Editing a minibinder against a Pseudonocardiaceae minor capsid protein

The binder covers a patch of strands, flanking loops and a short stretch of helix on a minor capsid protein from Pseudonocardiaceae. It has 88 residues and meets this surface with two helices.

Target sequence, possibly one domain of the protein: MWTTETVMSWLTGLGVPVPIINGTGTIPDMPDRICVVTPIPGVGLALEGAADTPGFQVRIRGAQNQPDDAENIALDADRRILGATFPTLVGTTQLVWVTRSGGRPAPLSAKPDDGGRTEFVCTYLARILEAP

Starting binder: GLRRALRRIRRLIREFFRDIAIPIRELFQNLAEEYREYRRRLRNGDDPREAFRRYRERVAETFRNSGNAMGGAFAYFLRELREILKSA

Backbone model:
Amino acid sequence: MWTTETVMSWLTGLGVPVPIINGTGTIPDMPDRICVVTPIPGVGLALEGAADTPGFQVRIRGAQNQPDDAENIALDADRRILGATFPTLVGTTQLVWVTRSGGRPAPLSAKPDDGGRTEFVCTYLARILEAP
Amino acid sequence: GLRRALRRIRRLIREFFRDIAIPIRELFQNLAEEYREYRRRLRNGDDPREAFRRYRERVAETFRNSGNAMGGAFAYFLRELREILKSA
């Protein structure tokens, strides 16, 4: 079954170098450097067959008062995601490919948060097939 | 039977074509974005040689990423085709 936890498991396997957080729950204040995964709407194309194309957002929070940190982590994660081996099995889900849906990683806001931490976001589409 | 296998193969081919449509669409959107960024750097007075070098690198990366996704779709297609033929 494709869930937020499935995406987190896959990203862990890719070696994303910060703790991976389920974005549908509470976002911890510590540590500063985290990767938040949030489900987003997929492509609403009328497709024949059982395949699905859900979306997910990767949101990277960087170290305090280190404005380049979030960007560097986000670009590294993006490189790992787009360069991954496909197709691959993640749990019971066949992951056929992943691609961006909204361009390269970009800053979430113009200014750091109250803790001096910057966030970068990137959105992706995943082509999946669930086992019967 | 043979007729059932042929229907499954026809469906698989159609699904492959639909499966690669998204990576192709994203390829063209990403190429357009990289060209716009290249033009923006020129308008901002960046060194033209460096701006073009970065653009060339980004274009190559864009093709590589889209090729990786389409390769995944093709590898999946071949595995499914093999299974259909084994069960026929």

The target's strands expose V96, W97, T99 and R127, while the surrounding loops supply F86, P87 and R104. All structures and outcomes here are computed, not measured. Each mutant is built on the best design so far, called the current lead, and compared with it.

1. Binding affinity following D19I and G72M is predicted to be far lower. In the lead, D19 on the binder's first helix hydrogen-bonds to target W97 and forms a salt bridge with R127, which isoleucine cannot do. Methionine may also crowd the spot where G72 grazes target F86, P87 and V96. The mutant cannot be placed reliably, so both explanations are inferences.

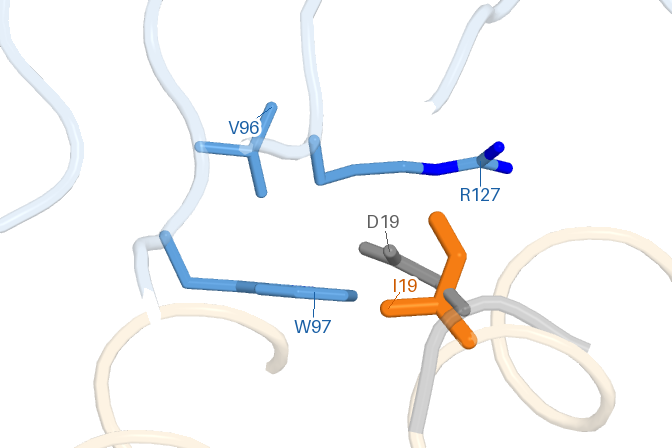
D19I overlaid on the earlier pose near target V96, W97 and R127, with the old side chain gray, the new one orange and target residues blue. Throughout, dashed lines are the polar contacts of just the one model drawn; only those that persist from model to model count as bonds in the text.

2. Relative to the current lead, the mutant with R11M, A69G and R79Q is predicted to bind far worse. Binder R11 and R79 only brush the target, but A69, on the second helix, rests against target W97. Glycine removes that methyl group and tends to loosen helices, a plausible cause, though the model offers no dependable pose to check.

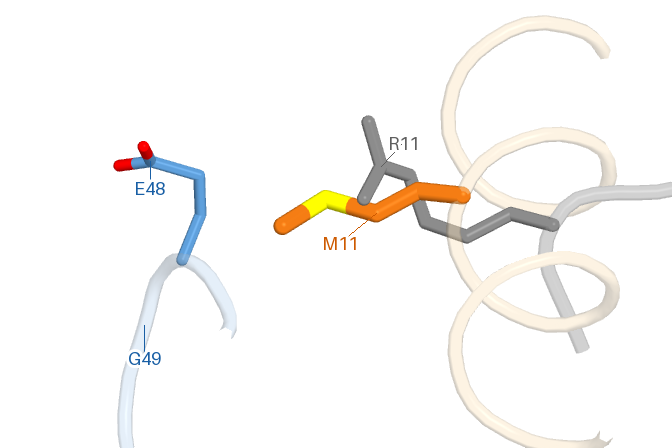
R11M with target E48 and G49.

3. The binder bearing I22R and N68Y falls far short of the lead in prediction, again without a trustworthy pose. Binder I22 lies against target V43 and W97, a greasy setting ill suited to a charge. Binder N68 hydrogen-bonds to the backbone of target L82 and A84, bonds that a bulky tyrosine is unlikely to reproduce.

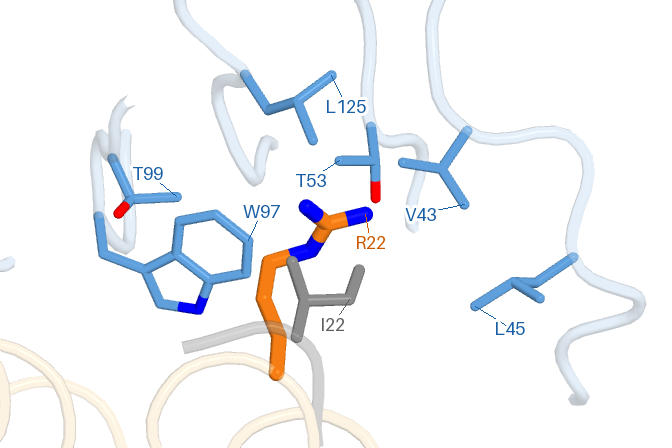
I22R overlaid on the earlier pose, among target V43, L45, T53, W97, T99 and L125.

4. For A75R and Y76F, the predicted outcome is a large gain of affinity. Where A75 simply touched target P87, arginine reaches the backbone of target F86 and makes a hydrogen bond. F76 keeps the tyrosine's contacts with target P87, Q94, V96 and L129. The new bond is an appealing explanation, although the edits are not tested separately. This mutant becomes the lead.

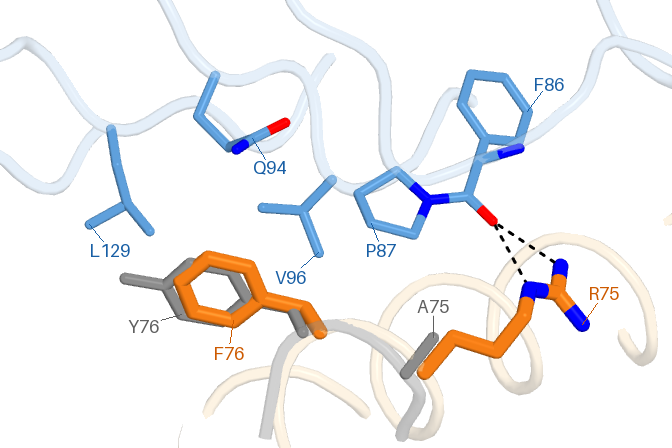
Y76F and A75R with target F86, P87, Q94, V96 and L129.

5. Predicted affinity for the R18E and A73V mutant goes down. Reversing the charge at binder position 18 breaks a salt bridge to target E48, although binder R14 picks up that partner. V73 presses on target W97, which alanine only grazed, while binder I22 leaves target V43. The added packing apparently does not offset the losses.

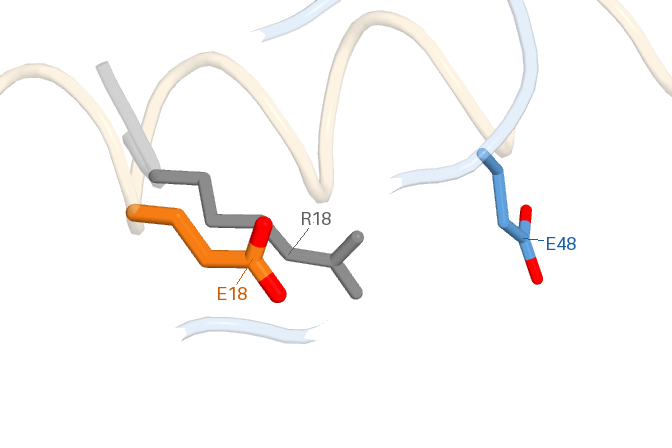
R18E with target E48.

6. Binding affinity following R18E and N68L is expected to be far lower. E18 again gives up target E48, this time settling against L47. Leucine is close to asparagine in size, but cannot hydrogen-bond to the backbone of target L82 and A84, and it scarcely reaches L82. The steeper fall than in mutant 5 suggests that N68 matters.

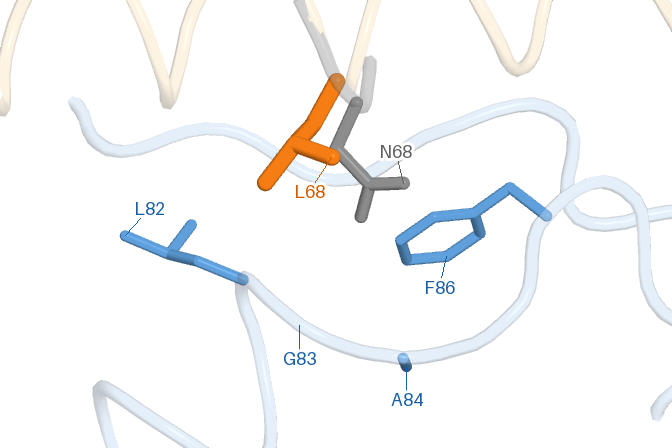
N68L with target L82, G83, A84 and F86.

7. Relative to the current lead, the mutant with N30S and R58H is predicted to bind better. Binder R58 held a positive charge beside target R104. Histidine, usually neutral, keeps the packing and adds a hydrogen bond to that arginine, so eased repulsion is a likely contributor. S30 loses only a faint touch on target G103. Both edits are carried forward.

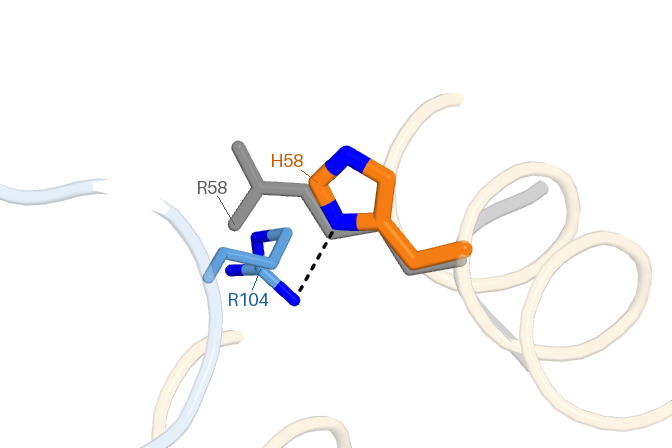
R58H with target R104.

8. The binder bearing N68I and R79F is predicted to underperform the lead by a wide margin. I68 gains nonpolar contact with target F86 but forfeits the backbone bonds to L82 and A84, and binder F79 finds no lasting partner. As with tyrosine and leucine, the result suggests that position 68 needs its small amide.

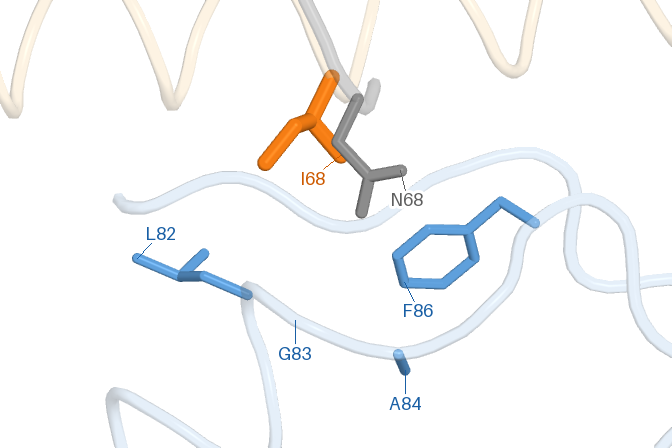
N68I with target L82, G83, A84 and F86.

9. For P23Y and E34R, the predicted outcome is a large loss of affinity. Y23 keeps proline's contact with target W97 and adds a hydrogen bond, but binder D19 loses its backbone bond to the same residue. Meanwhile, R34 trades a salt bridge with target R104 for a place near the positive R100. That repulsion may outweigh anything the tyrosine offers.

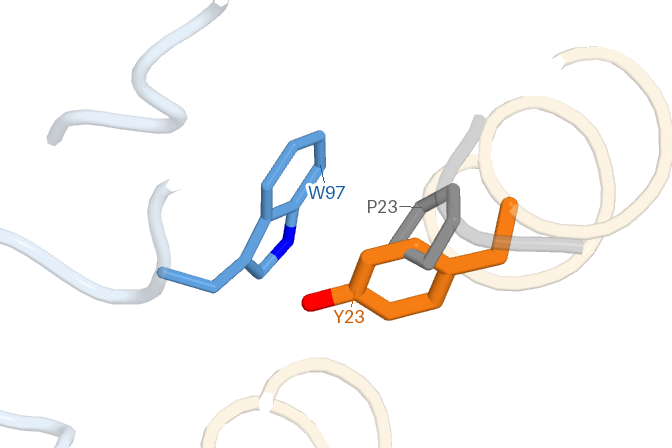
P23Y with target W97.

10. Predicted affinity for the R4E, P23L and T62V mutant goes up. Leucine extends proline's contact from target W97 to T99 and should suit the first helix better. Binder V62 just grazes target R100, and position 4 stays clear of the interface. Elsewhere, binder E26 gains packing on target L125 and E33 bonds to the G103 backbone, while I22 loses some contacts. L23 is the likeliest contributor, but all three edits enter the lead together.

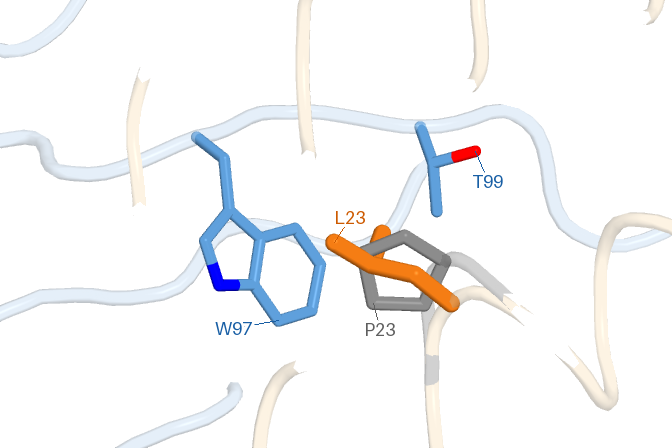
P23L with target W97 and T99.

11. Binding affinity following E26Q and F76Y is predicted to be about unchanged. Q26 keeps target T99 while letting go of S101 and L125, so the charge there seems dispensable. Y76 meets the same target residues as phenylalanine, hinting that mutant 4 owed more to A75R than to Y76F. The lead stays.

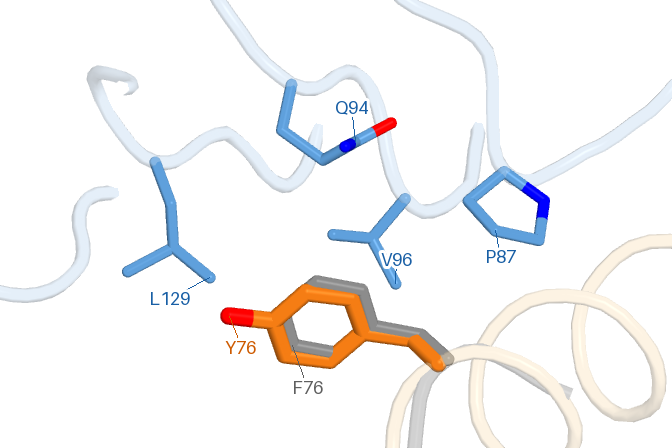
F76Y with target P87, Q94, V96 and L129.

12. Relative to the current lead, the mutant with A73L and F76N is expected to bind about the same. N76 retains only target V96 from the ring's broad patch, while L73 now leans on target W97. One change may compensate for the other, or the ring may matter less than its contacts suggest. Neither edit is kept.

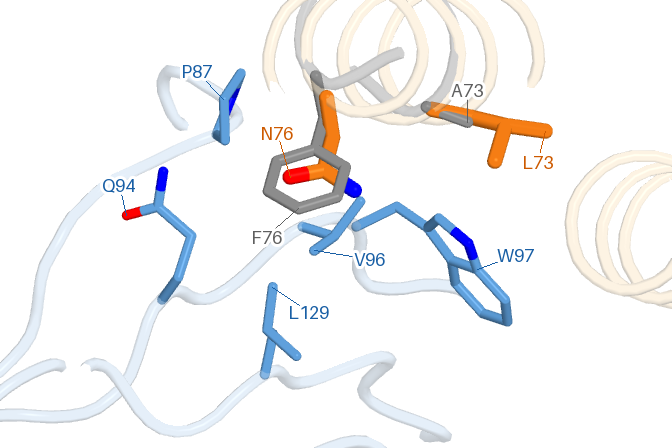
F76N and A73L with target P87, Q94, V96, W97 and L129.

13. The binder bearing E15F and E61P underperforms the lead in prediction. F15 spreads over target A46, L47, A51 and R127 but sacrifices the salt bridge to R127. P61 gives up salt bridges to target R100 and R104, and may distort the second helix. The extra nonpolar contact seems a poor exchange for these charge pairs.

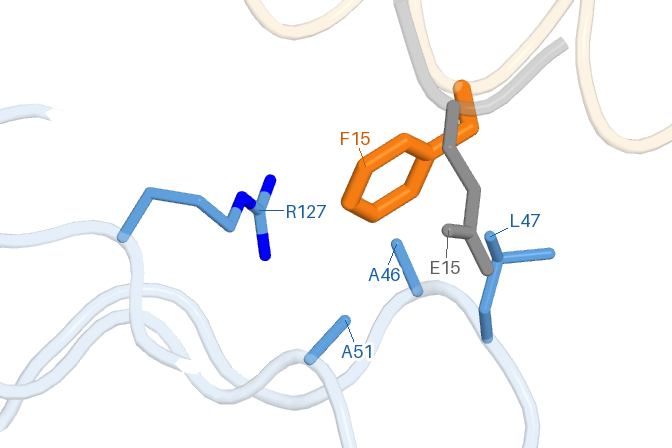
E15F with target A46, L47, A51 and R127.

14. For L23Y, E26Y and E61Q, the predicted outcome is a loss of affinity. The tyrosines preserve the old contacts, and Y26 adds target V43, though binder D19 stops packing against W97. Q61 keeps only a hydrogen bond to target R104. Losing the salt bridges at position 61 may be the cost, as in mutant 13, but crowding by the rings is also possible.

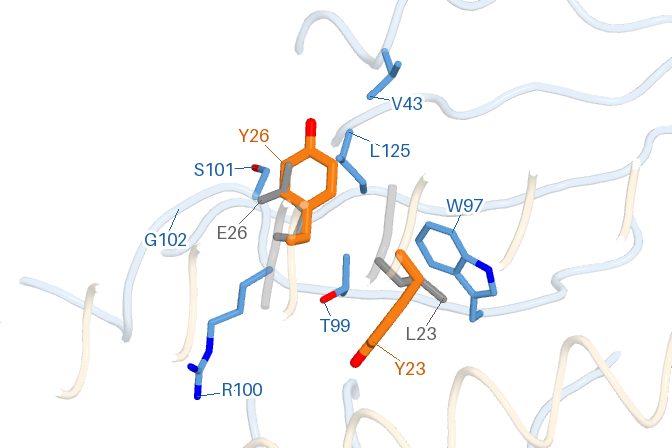
E26Y and L23Y with target V43, W97, T99, R100, S101, G102 and L125.

15. Predicted affinity for the E26V, F76Y and E83A mutant stays about the same. V26 holds only target T99, Y76 matches the phenylalanine's contacts, and binder position 83 has no steady partner either way. Contact with T99 may be all that position 26 needs. The lead is unchanged.

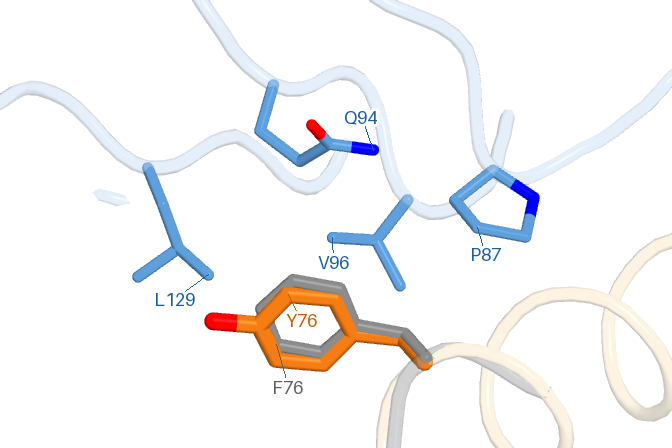
F76Y with target P87, Q94, V96 and L129.

16. Binding affinity following A69K and A73E is predicted to be far lower. Both alanines sat lightly over the target's W97 strand. K69 reaches target F86, W97 and T99, and E73 hydrogen-bonds to W97, but the binder shifts, with I22 losing W97 and E26 losing T99. Long, charged side chains probably fit poorly here, despite their new bonds.

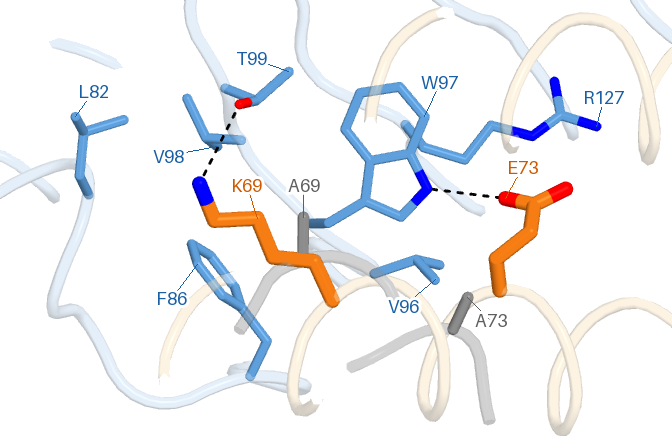
A69K and A73E with target L82, F86, V96, W97, V98, T99 and R127.

The best design overall is mutant 10, which carries R4E, P23L, N30S, R58H, T62V, A75R and Y76F. It has a confidently modelled interface and is predicted to bind far better than the starting design.

Final binder: GLREALRRIRRLIREFFRDIAILIRELFQSLAEEYREYRRRLRNGDDPREAFRRYREHVAEVFRNSGNAMGGAFRFFLRELREILKSA

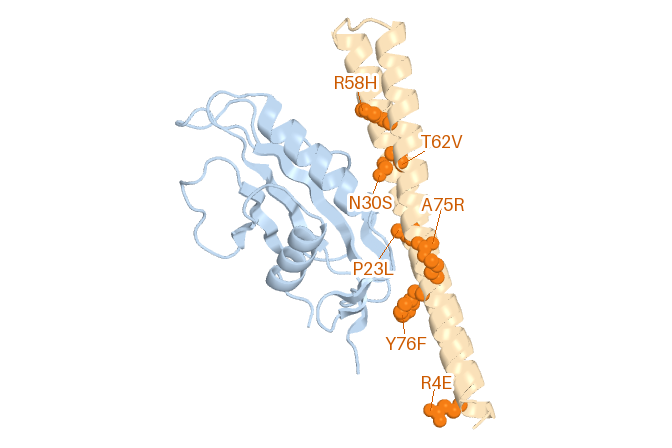
The whole final complex, with the target pale blue, the binder pale orange and side chains that differ from the start as orange spheres.

With the caveat that the edits always come in groups, the predictions favor a nonpolar core over target W97 and T99, supplied by binder I22 and L23, with alanine at 69 and an uncharged residue at 73. Around that core they favor acids facing the target's arginines: binder E15 and D19 at R127, and E34 and E61 near R100 and R104, with histidine preferred to arginine at 58. They also favor side chains that hydrogen-bond to the target's backbone, namely binder N68 at L82 and A84, and R75 at F86. Binder positions 26 and 76 appear more forgiving. The changes to avoid are charges in the core, positive residues beside target R100 and R104, and swapping N68 or the salt-bridging acids for hydrophobic side chains.